# Changes to an antibody Fv against a CsbD-like domain-containing protein

The target is a CsbD-like domain-containing protein from unclassified Acidobacteriota.

Target sequence: MNNDILKGKWNQIKGDVRGWWSNLTDDDIQRIQGDQEKFIGVLQERYGYGREKAEQELTEFLNTPENQRHRRRAS

Starting Fv, numbered sequentially along each chain: VH: QVQLQESGPGLVQPSQSLSITCTVSGFSLTDYWVHWVRQSPGKGLEWLGVILRKGNTAYNAAFISRLSISKDNSKSQVFFKMNSLQTNDTAIYFCVRLPQVYYYNSYWGQGTLVTVSA VL: DVLMTQTPLSLPVSLGDQASISCRSSQTIDLSLPFVQFEWYLQKPGQSPKLLIYKASNRASGVPDRFSGSGSGTDFTLKISRVEAADLGVYYCFQSLFGEYTFGGGTKLEIK

The two are predicted to dock like this:
Amino acid sequence: MNNDILKGKWNQIKGDVRGWWSNLTDDDIQRIQGDQEKFIGVLQERYGYGREKAEQELTEFLNTPENQRHRRRAS
Amino acid sequence: QVQLQESGPGLVQPSQSLSITCTVSGFSLTDYWVHWVRQSPGKGLEWLGVILRKGNTAYNAAFISRLSISKDNSKSQVFFKMNSLQTNDTAIYFCVRLPQVYYYNSYWGQGTLVTVSA
Amino acid sequence: DVLMTQTPLSLPVSLGDQASISCRSSQTIDLSLPFVQFEWYLQKPGQSPKLLIYKASNRASGVPDRFSGSGSGTDFTLKISRVEAADLGVYYCFQSLFGEYTFGGGTKLEIK
Repeated sequence: MNNDILKGKWNQIKGDVRGWWSNLTDDDIQRIQGDQEKFIGVLQERYGYGREKAEQELTEFLNTPENQRHRRRAS
Repeated sequence: QVQLQESGPGLVQPSQSLSITCTVSGFSLTDYWVHWVRQSPGKGLEWLGVILRKGNTAYNAAFISRLSISKDNSKSQVFFKMNSLQTNDTAIYFCVRLPQVYYYNSYWGQGTLVTVSA
Repeated sequence: DVLMTQTPLSLPVSLGDQASISCRSSQTIDLSLPFVQFEWYLQKPGQSPKLLIYKASNRASGVPDRFSGSGSGTDFTLKISRVEAADLGVYYCFQSLFGEYTFGGGTKLEIK
């Protein structure tokens, strides 16, 4: 499974996702379910990112310590 | 023409703080992370911390209580500060742009030797 | 914490020999994730480290094809098919896994 680590951490992370990307709806966040490809797709849909930008923004978020995620948001 | 260059004090006395400035050129600090790595004879390469594009930081757990990284994007400078140095902190300190997703190149500064002696 | 165990610590060779360096991680490294990295670096005396291999098996720009990386999961290998004098130095593996960054302890490739 390509995203087992992300799926395993999803319940810890999904609350931070809402704060980081304010344009994502609750339905958007629910349909991700820790699936990396769905996460990228949702970011592309709501923020207009190309795939490269979406992966880079996701990588920044996932490498940001939990205690800092709610203070630094996507632009 | 990507370059990183460290500027540090050379000699530090035990219990004092170390400050190093990394000046970068050929890229923007809003686009790339900058990592800090040190090298000592006893431990080889040690990862110390990183400052991300948005200014968030992550640190090696062994250093988190005494290490602070910050930056000034407009000056293309990254600042490294480590407190409470001891003799085993003697090392060459590097600022580094490591590979990121889609950008698989590595750029290291020359390193700056910091000697901590009683 | 992800621990990276490199073996051997010292690898004496004759020029023209094959060389093999191993790196084992304490946790599975899933390279299908874009934020996960596994890299090999060479540091020659008096120089900064230089990237040889990224994502375990891809040669960095300008790296000769006598260098090859392989492995997955927890076990990774760097091979040099014919050692040249320019290849001498210390080799390090490096991983990035979900915000944790670790170098291996290094392997010194030297003339016996």

All structures and binding effects described here are computed, not measured.

## VH V101T and VL S32K/F98M/G99S

With VH V101T and VL S32K/F98M/G99S, predicted binding improves, and this mutant becomes the best design so far. In CDR-H3, the hydroxyl of VH Thr101 allows a hydrogen bond to target Thr59, where valine only made packing contact. In CDR-L3, the flexible VL Met98 retains target Ile5 and Lys9 and also reaches Leu62, while VL Ser99 adds packing to an existing backbone hydrogen bond with target Asn63. In CDR-L1, VL Lys32 gives up serine's bond to target Asn2 and only grazes Gln36. Because the changes arrive together, none can be credited alone.

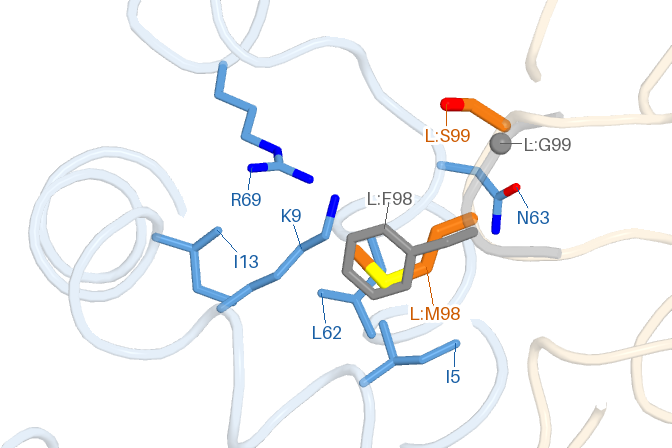
VL F98M/G99S, with old side chains in gray, new ones in orange and target residues, including Ile5, Lys9, Leu62 and Asn63, in blue. Each close-up shows one of several predicted models, with close polar atoms joined by dashes; the text goes by what most predictions agree on, which may be fewer bonds.

## VH R53T

In the modelled complex, the VH R53T mutant binds about as favorably as the best design so far and is not kept. This CDR-H2 position loses its salt bridges to target Glu57 and Glu60 and its hydrogen bond to the Gln56 backbone. Threonine instead hydrogen-bonds to target Glu60 and removes a positive charge from beside target Lys53, which may compensate.

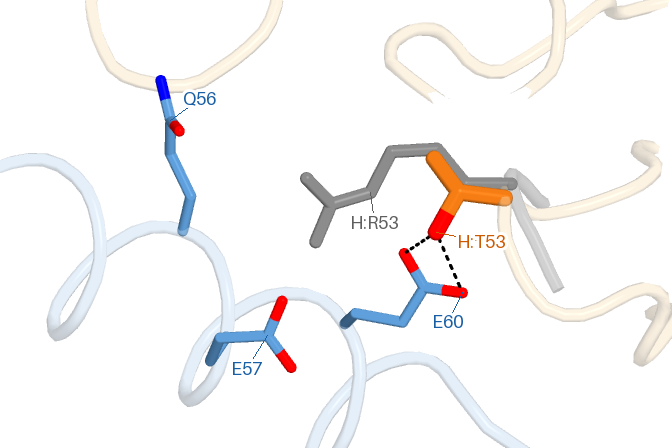
VH R53T with target Gln56, Glu57 and Glu60.

## VH R53E/Y102R and VL F35W/S99N

Combining VH R53E/Y102R with VL F35W/S99N greatly reduces predicted affinity, and the mutant is discarded. No reliable binding geometry emerges, so new contacts cannot explain the result. One plausible cause is repulsion, since VH Glu53 replaces an arginine that pairs with target Glu57 and Glu60. However, the other replaced residues also engage the target: VH Tyr102 at Glu52 and Glu55, VL Phe35 at Thr59 and Leu62, and VL Ser99 at Asn63.

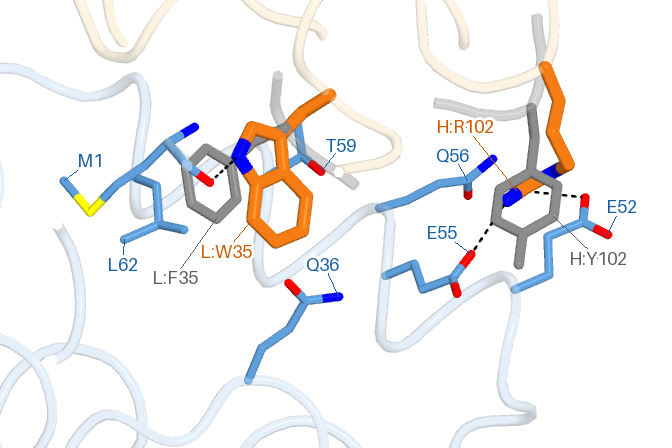
VL F35W and VH Y102R with target residues including Gln36, Glu52, Glu55, Thr59 and Leu62.

## VH T101V

The reversion VH T101V gives a predicted binder comparable to the best design so far, and threonine stays. Valine trades the hydrogen bond to target Thr59 for packing and forms a backbone hydrogen bond to target Gln56, which VH Tyr103 releases. Either of these similarly shaped side chains appears to fit, so the earlier gain probably does not depend on threonine.

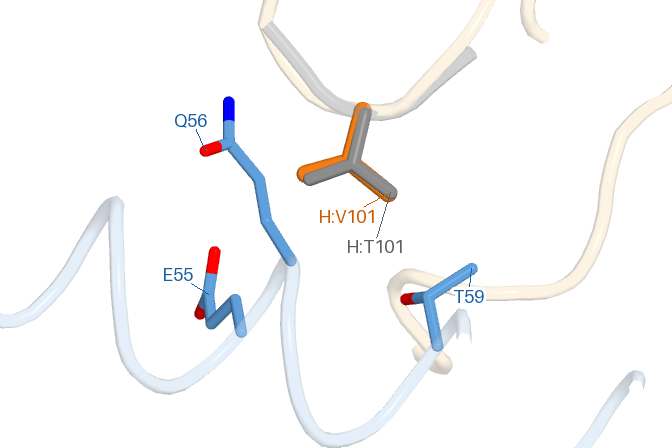
VH T101V with target Glu55, Gln56 and Thr59.

## VH Y102S/Y103W and VL F35I/Y101P

The computed effect of VH Y102S/Y103W with VL F35I/Y101P is weaker binding, and the changes are dropped. VL Pro101 cannot supply tyrosine's hydrogen bond to target Asn63, and the backbone bond from VL Ser99 to that residue also disappears. VH Trp103 loses the hydrogen bond to target Gln56. VH Ser102 and VL Ile35 keep their predecessors' partners, so the lost polar contacts are a likely, though unisolated, cause.

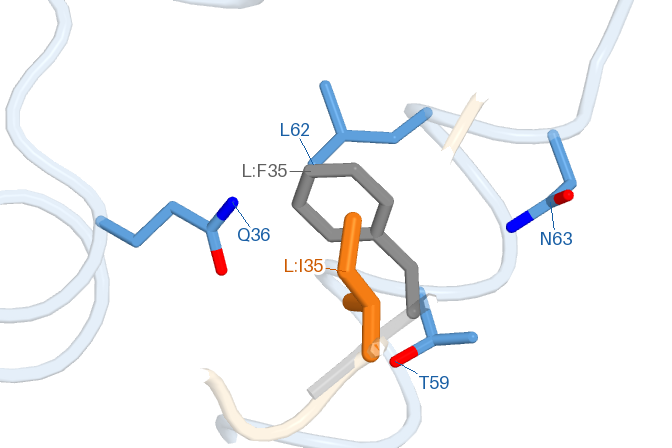
VL F35I with target Gln36, Thr59, Leu62 and Asn63.

## VL L97F

With VL L97F introduced, predicted affinity holds steady, and leucine is retained. Leucine at this CDR-L3 position rests against target Ile5, whereas phenylalanine only brushes it, and VL Met98 loses its own contact there. VH Thr101 gains contact with target Gln56, but the larger ring itself finds no new surface.

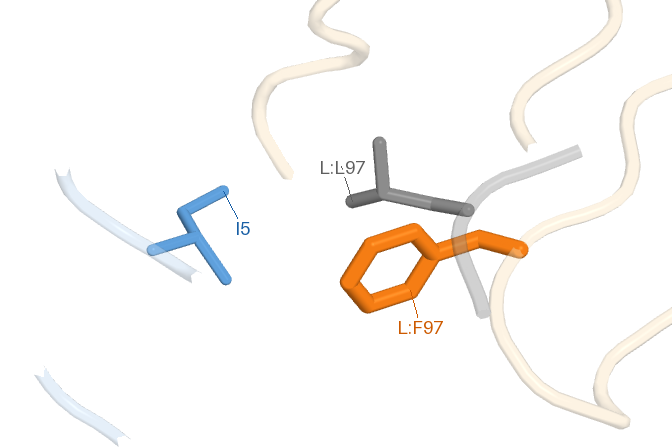
VL L97F with target Ile5.

## VH K54G/A58G and VL P34F/M98F

For VH K54G/A58G with VL P34F/M98F, predicted binding is essentially unaffected, and the set is not carried forward. In CDR-L1, VL Phe34 gains a backbone hydrogen bond to target Gln36 and reaches Ile40 and Leu58, while in CDR-L3, VL Phe98 adds target Leu6. The glycines in CDR-H2 give up contact with target Trp20 and most of that with Pro65, and VL Ser99 loses its backbone bond to target Asn63. Gains and losses may cancel.

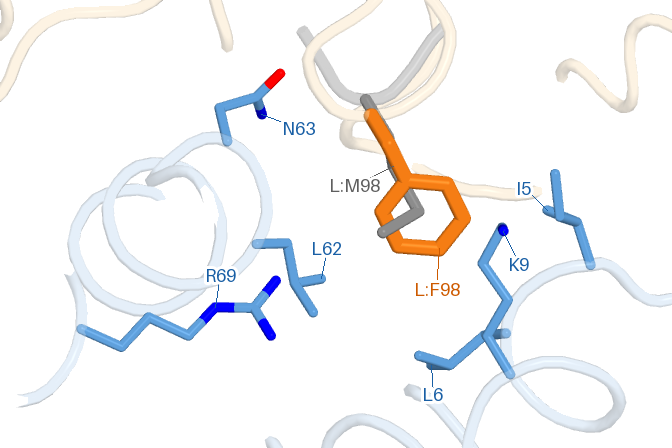
VL M98F with target residues including Ile5, Leu6, Lys9 and Leu62.

## VL L97Y

The VL L97Y mutant is modelled to bind about as favorably as the best design so far, which keeps its leucine. Tyrosine lies against target Ile5, as leucine does, and its hydroxyl gains no partner on the target. As with phenylalanine, an aromatic ring seems tolerated here without adding anything.

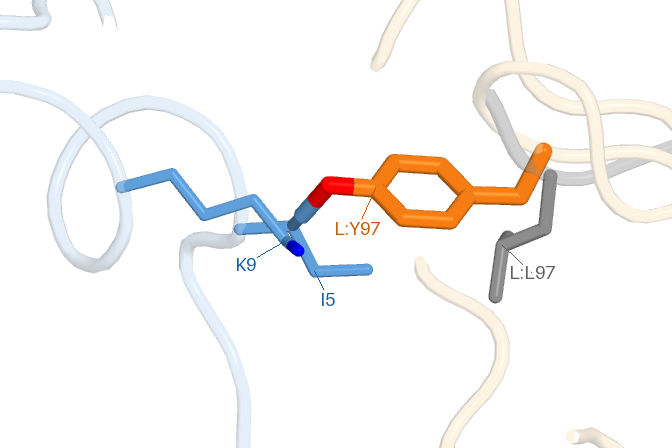
VL L97Y with target Ile5 and Lys9.

## VL P34V

The VL P34V change enhances predicted affinity, and this mutant becomes the best design so far. Valine keeps proline's contacts with target Gln36 and Glu55 and adds a backbone hydrogen bond to Gln36. Proline lacks an amide hydrogen and restricts the backbone, so replacing it plausibly lets CDR-L1 make this bond. The gain comes even though VL Asp30 now approaches the like-charged target Asp4 and VH Tyr103 loses packing with target Gln56. The earlier mutant containing VL P34F forms the same bond without a net gain, perhaps because its other changes offset it.

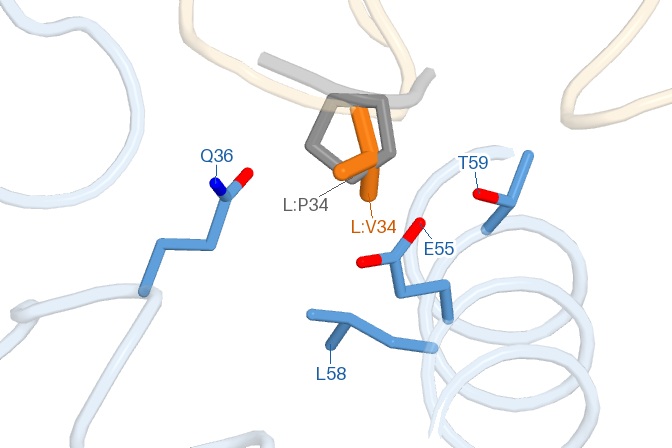
VL P34V with target Gln36, Glu55, Leu58 and Thr59.

## VL K32S

The reversion VL K32S yields a binder predicted to match the best design so far, and lysine stays. Both residues hydrogen-bond to target Gln36 through the backbone, which may explain why the side chain matters little. VH Arg53 loses its bond to the target Gln56 backbone at no evident cost.

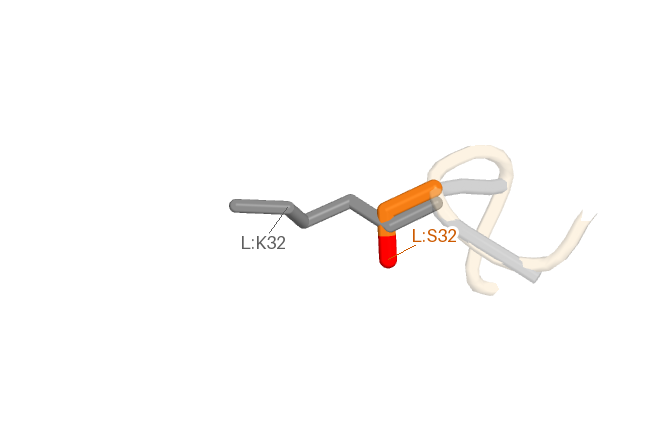
VL K32S, with no target residue near enough to be drawn.

## VL V34F

VL V34F leaves computed binding much as it is, so valine is kept. Phenylalanine preserves the backbone hydrogen bond to target Gln36 and extends to Ile40 and Leu58, yet the extra hydrophobic contact brings no clear benefit. This supports the inference that the backbone matters more than side-chain size at this position.

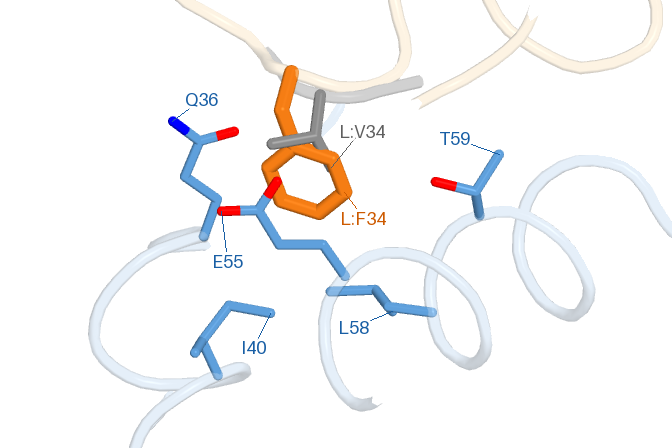
VL V34F with target Gln36, Ile40, Glu55, Leu58 and Thr59.

## VH L52I/Y102M and VL S96D/S99Y

With VH L52I/Y102M and VL S96D/S99Y introduced, predicted affinity falls sharply, and the mutant is rejected. In CDR-H2, VH Ile52 keeps target Glu60 but loses Asn63 and Thr64, while VH Trp33 and the VH Arg53 backbone lose hydrogen bonds to Glu60. VH Met102 lacks tyrosine's bond to target Glu55. VL Asp96, like serine, only skims target Asn63, whereas VL Tyr99 adds target Thr64 and Pro65. Neither these contacts nor new CDR-H2 bonds to target Gln68 rescue the mutant. A looser hold on the target's glutamates may be responsible, although no single change is isolated.

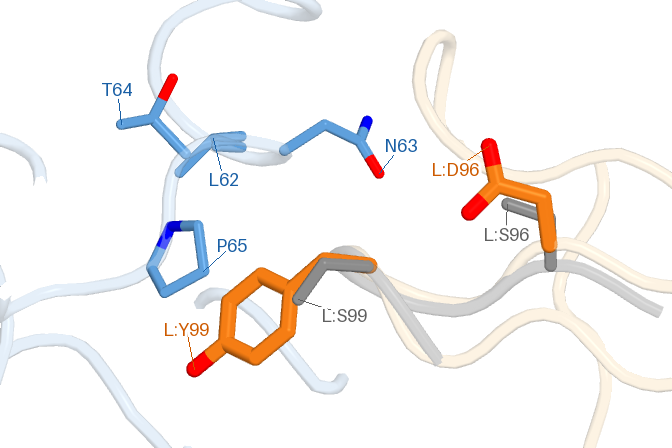
VL S96D/S99Y with target Leu62, Asn63, Thr64 and Pro65.

## VL L33F

For VL L33F, predicted binding is about unchanged, and leucine remains. Phenylalanine at this CDR-L1 position keeps target Asp4 and Gln36 and adds Ile5 and Leu6. VL Lys32 gains a salt bridge to target Asp4, and VL Asp30 no longer sits close to that residue. These contacts look favorable and do not explain the neutral result.

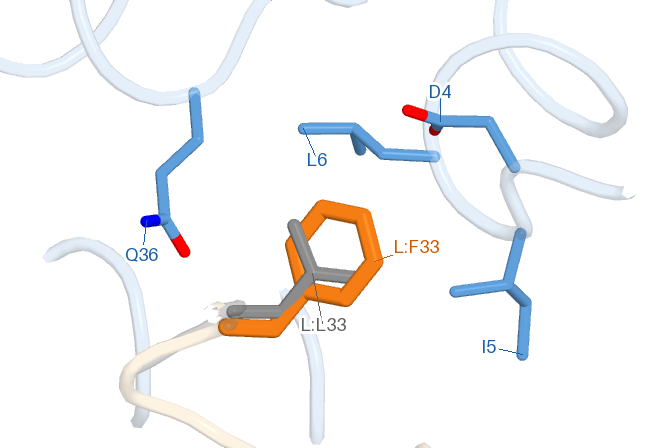
VL L33F with target Asp4, Ile5, Leu6 and Gln36.

## VH W33V/T57L and VL T28L/S96W

In the modelled complex, the mutant with VH W33V/T57L and VL T28L/S96W binds less favorably than the best design so far and is set aside. In CDR-H1, VH Trp33 covers target Thr59, Glu60 and Asn63 and hydrogen-bonds to Glu60, which valine hardly reaches. VL Leu28 loses threonine's hydrogen bond to target Asn3, while VH Leu57 keeps the backbone bond to target Gln68. VL Trp96 meets target Thr59 as VL Phe35 loses it. Removal of the VH indole is a plausible cause, but the other changes may contribute.

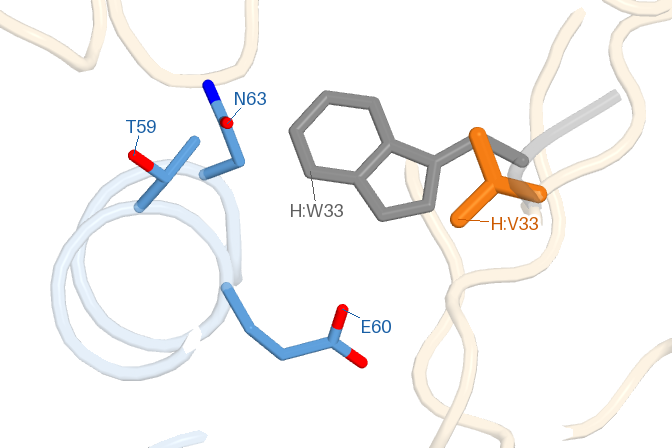
VH W33V with target Thr59, Glu60 and Asn63.

## VH W33G

The VH W33G change reduces predicted affinity, and tryptophan is retained. Glycine makes no lasting contact with the target, forfeiting both the packing across Thr59, Glu60 and Asn63 and the hydrogen bond to Glu60. VL Tyr101 also loses its bond to target Asn63. This single change isolates the tryptophan's contribution and suggests that its ring also supports a neighboring VL contact.

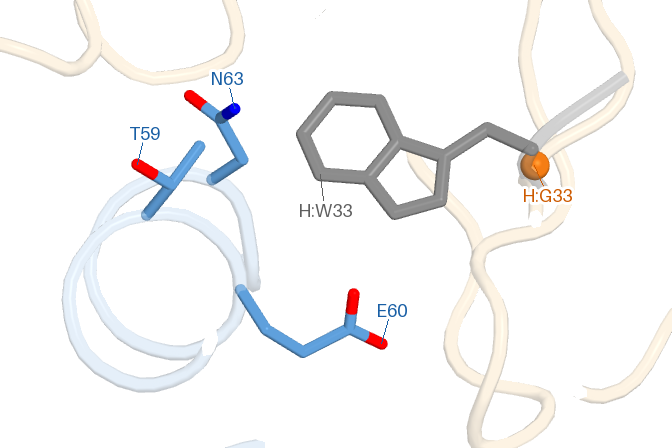
VH W33G with target Thr59, Glu60 and Asn63.

## The final design and what the predictions favor

The best design overall carries VH V101T and VL S32K/P34V/F98M/G99S and is predicted to bind far better than the starting Fv.

Final sequences: VH: QVQLQESGPGLVQPSQSLSITCTVSGFSLTDYWVHWVRQSPGKGLEWLGVILRKGNTAYNAAFISRLSISKDNSKSQVFFKMNSLQTNDTAIYFCVRLPQTYYYNSYWGQGTLVTVSA VL: DVLMTQTPLSLPVSLGDQASISCRSSQTIDLKLVFVQFEWYLQKPGQSPKLLIYKASNRASGVPDRFSGSGSGTDFTLKISRVEAADLGVYYCFQSLMSEYTFGGGTKLEIK

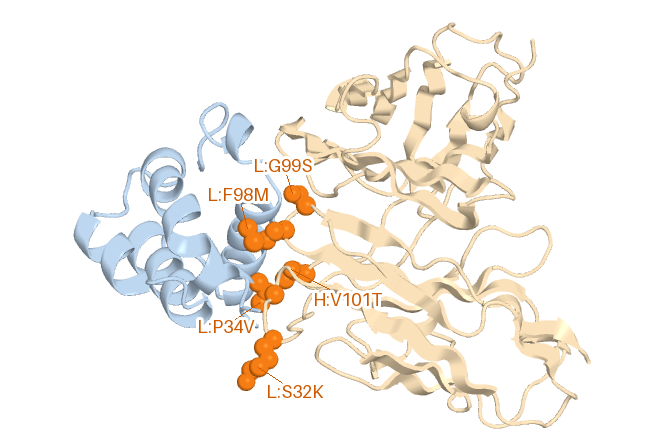
The whole final complex, with the target in pale blue, the binder in pale orange and side chains that differ from the start as orange spheres.

The predictions favor a binder that holds the target's helical stretch from Glu52 to Asn63 with side chains that both pack and hydrogen-bond. The clearest case is VH Trp33, whose indole spans target Thr59, Glu60 and Asn63. Combined mutants suggest, less directly, keeping the hydrophobic VH Leu52 against target Glu60, Asn63 and Thr64, VH Tyr102 at target Glu55, and VL Tyr101 and the small VL Ser99 at target Asn63. VL Phe35 and Met98 supply nonpolar surface for target Ile5 and Leu62.

At VL position 34, the predictions favor a residue whose backbone can bond to target Gln36, with valine and phenylalanine performing alike. VH position 53 accepts arginine or threonine, VH 101 threonine or valine, and VL 32 lysine or serine. Aromatic replacements for VL Leu33, Val34 or Leu97 bring no predicted gain, even where they add contacts.

The changes to avoid are shrinking VH Trp33 and restoring proline at VL 34. On the weaker evidence of combined mutants, proline at VL 101 and an acidic residue at VH 53, facing the target's glutamates, are also disfavored.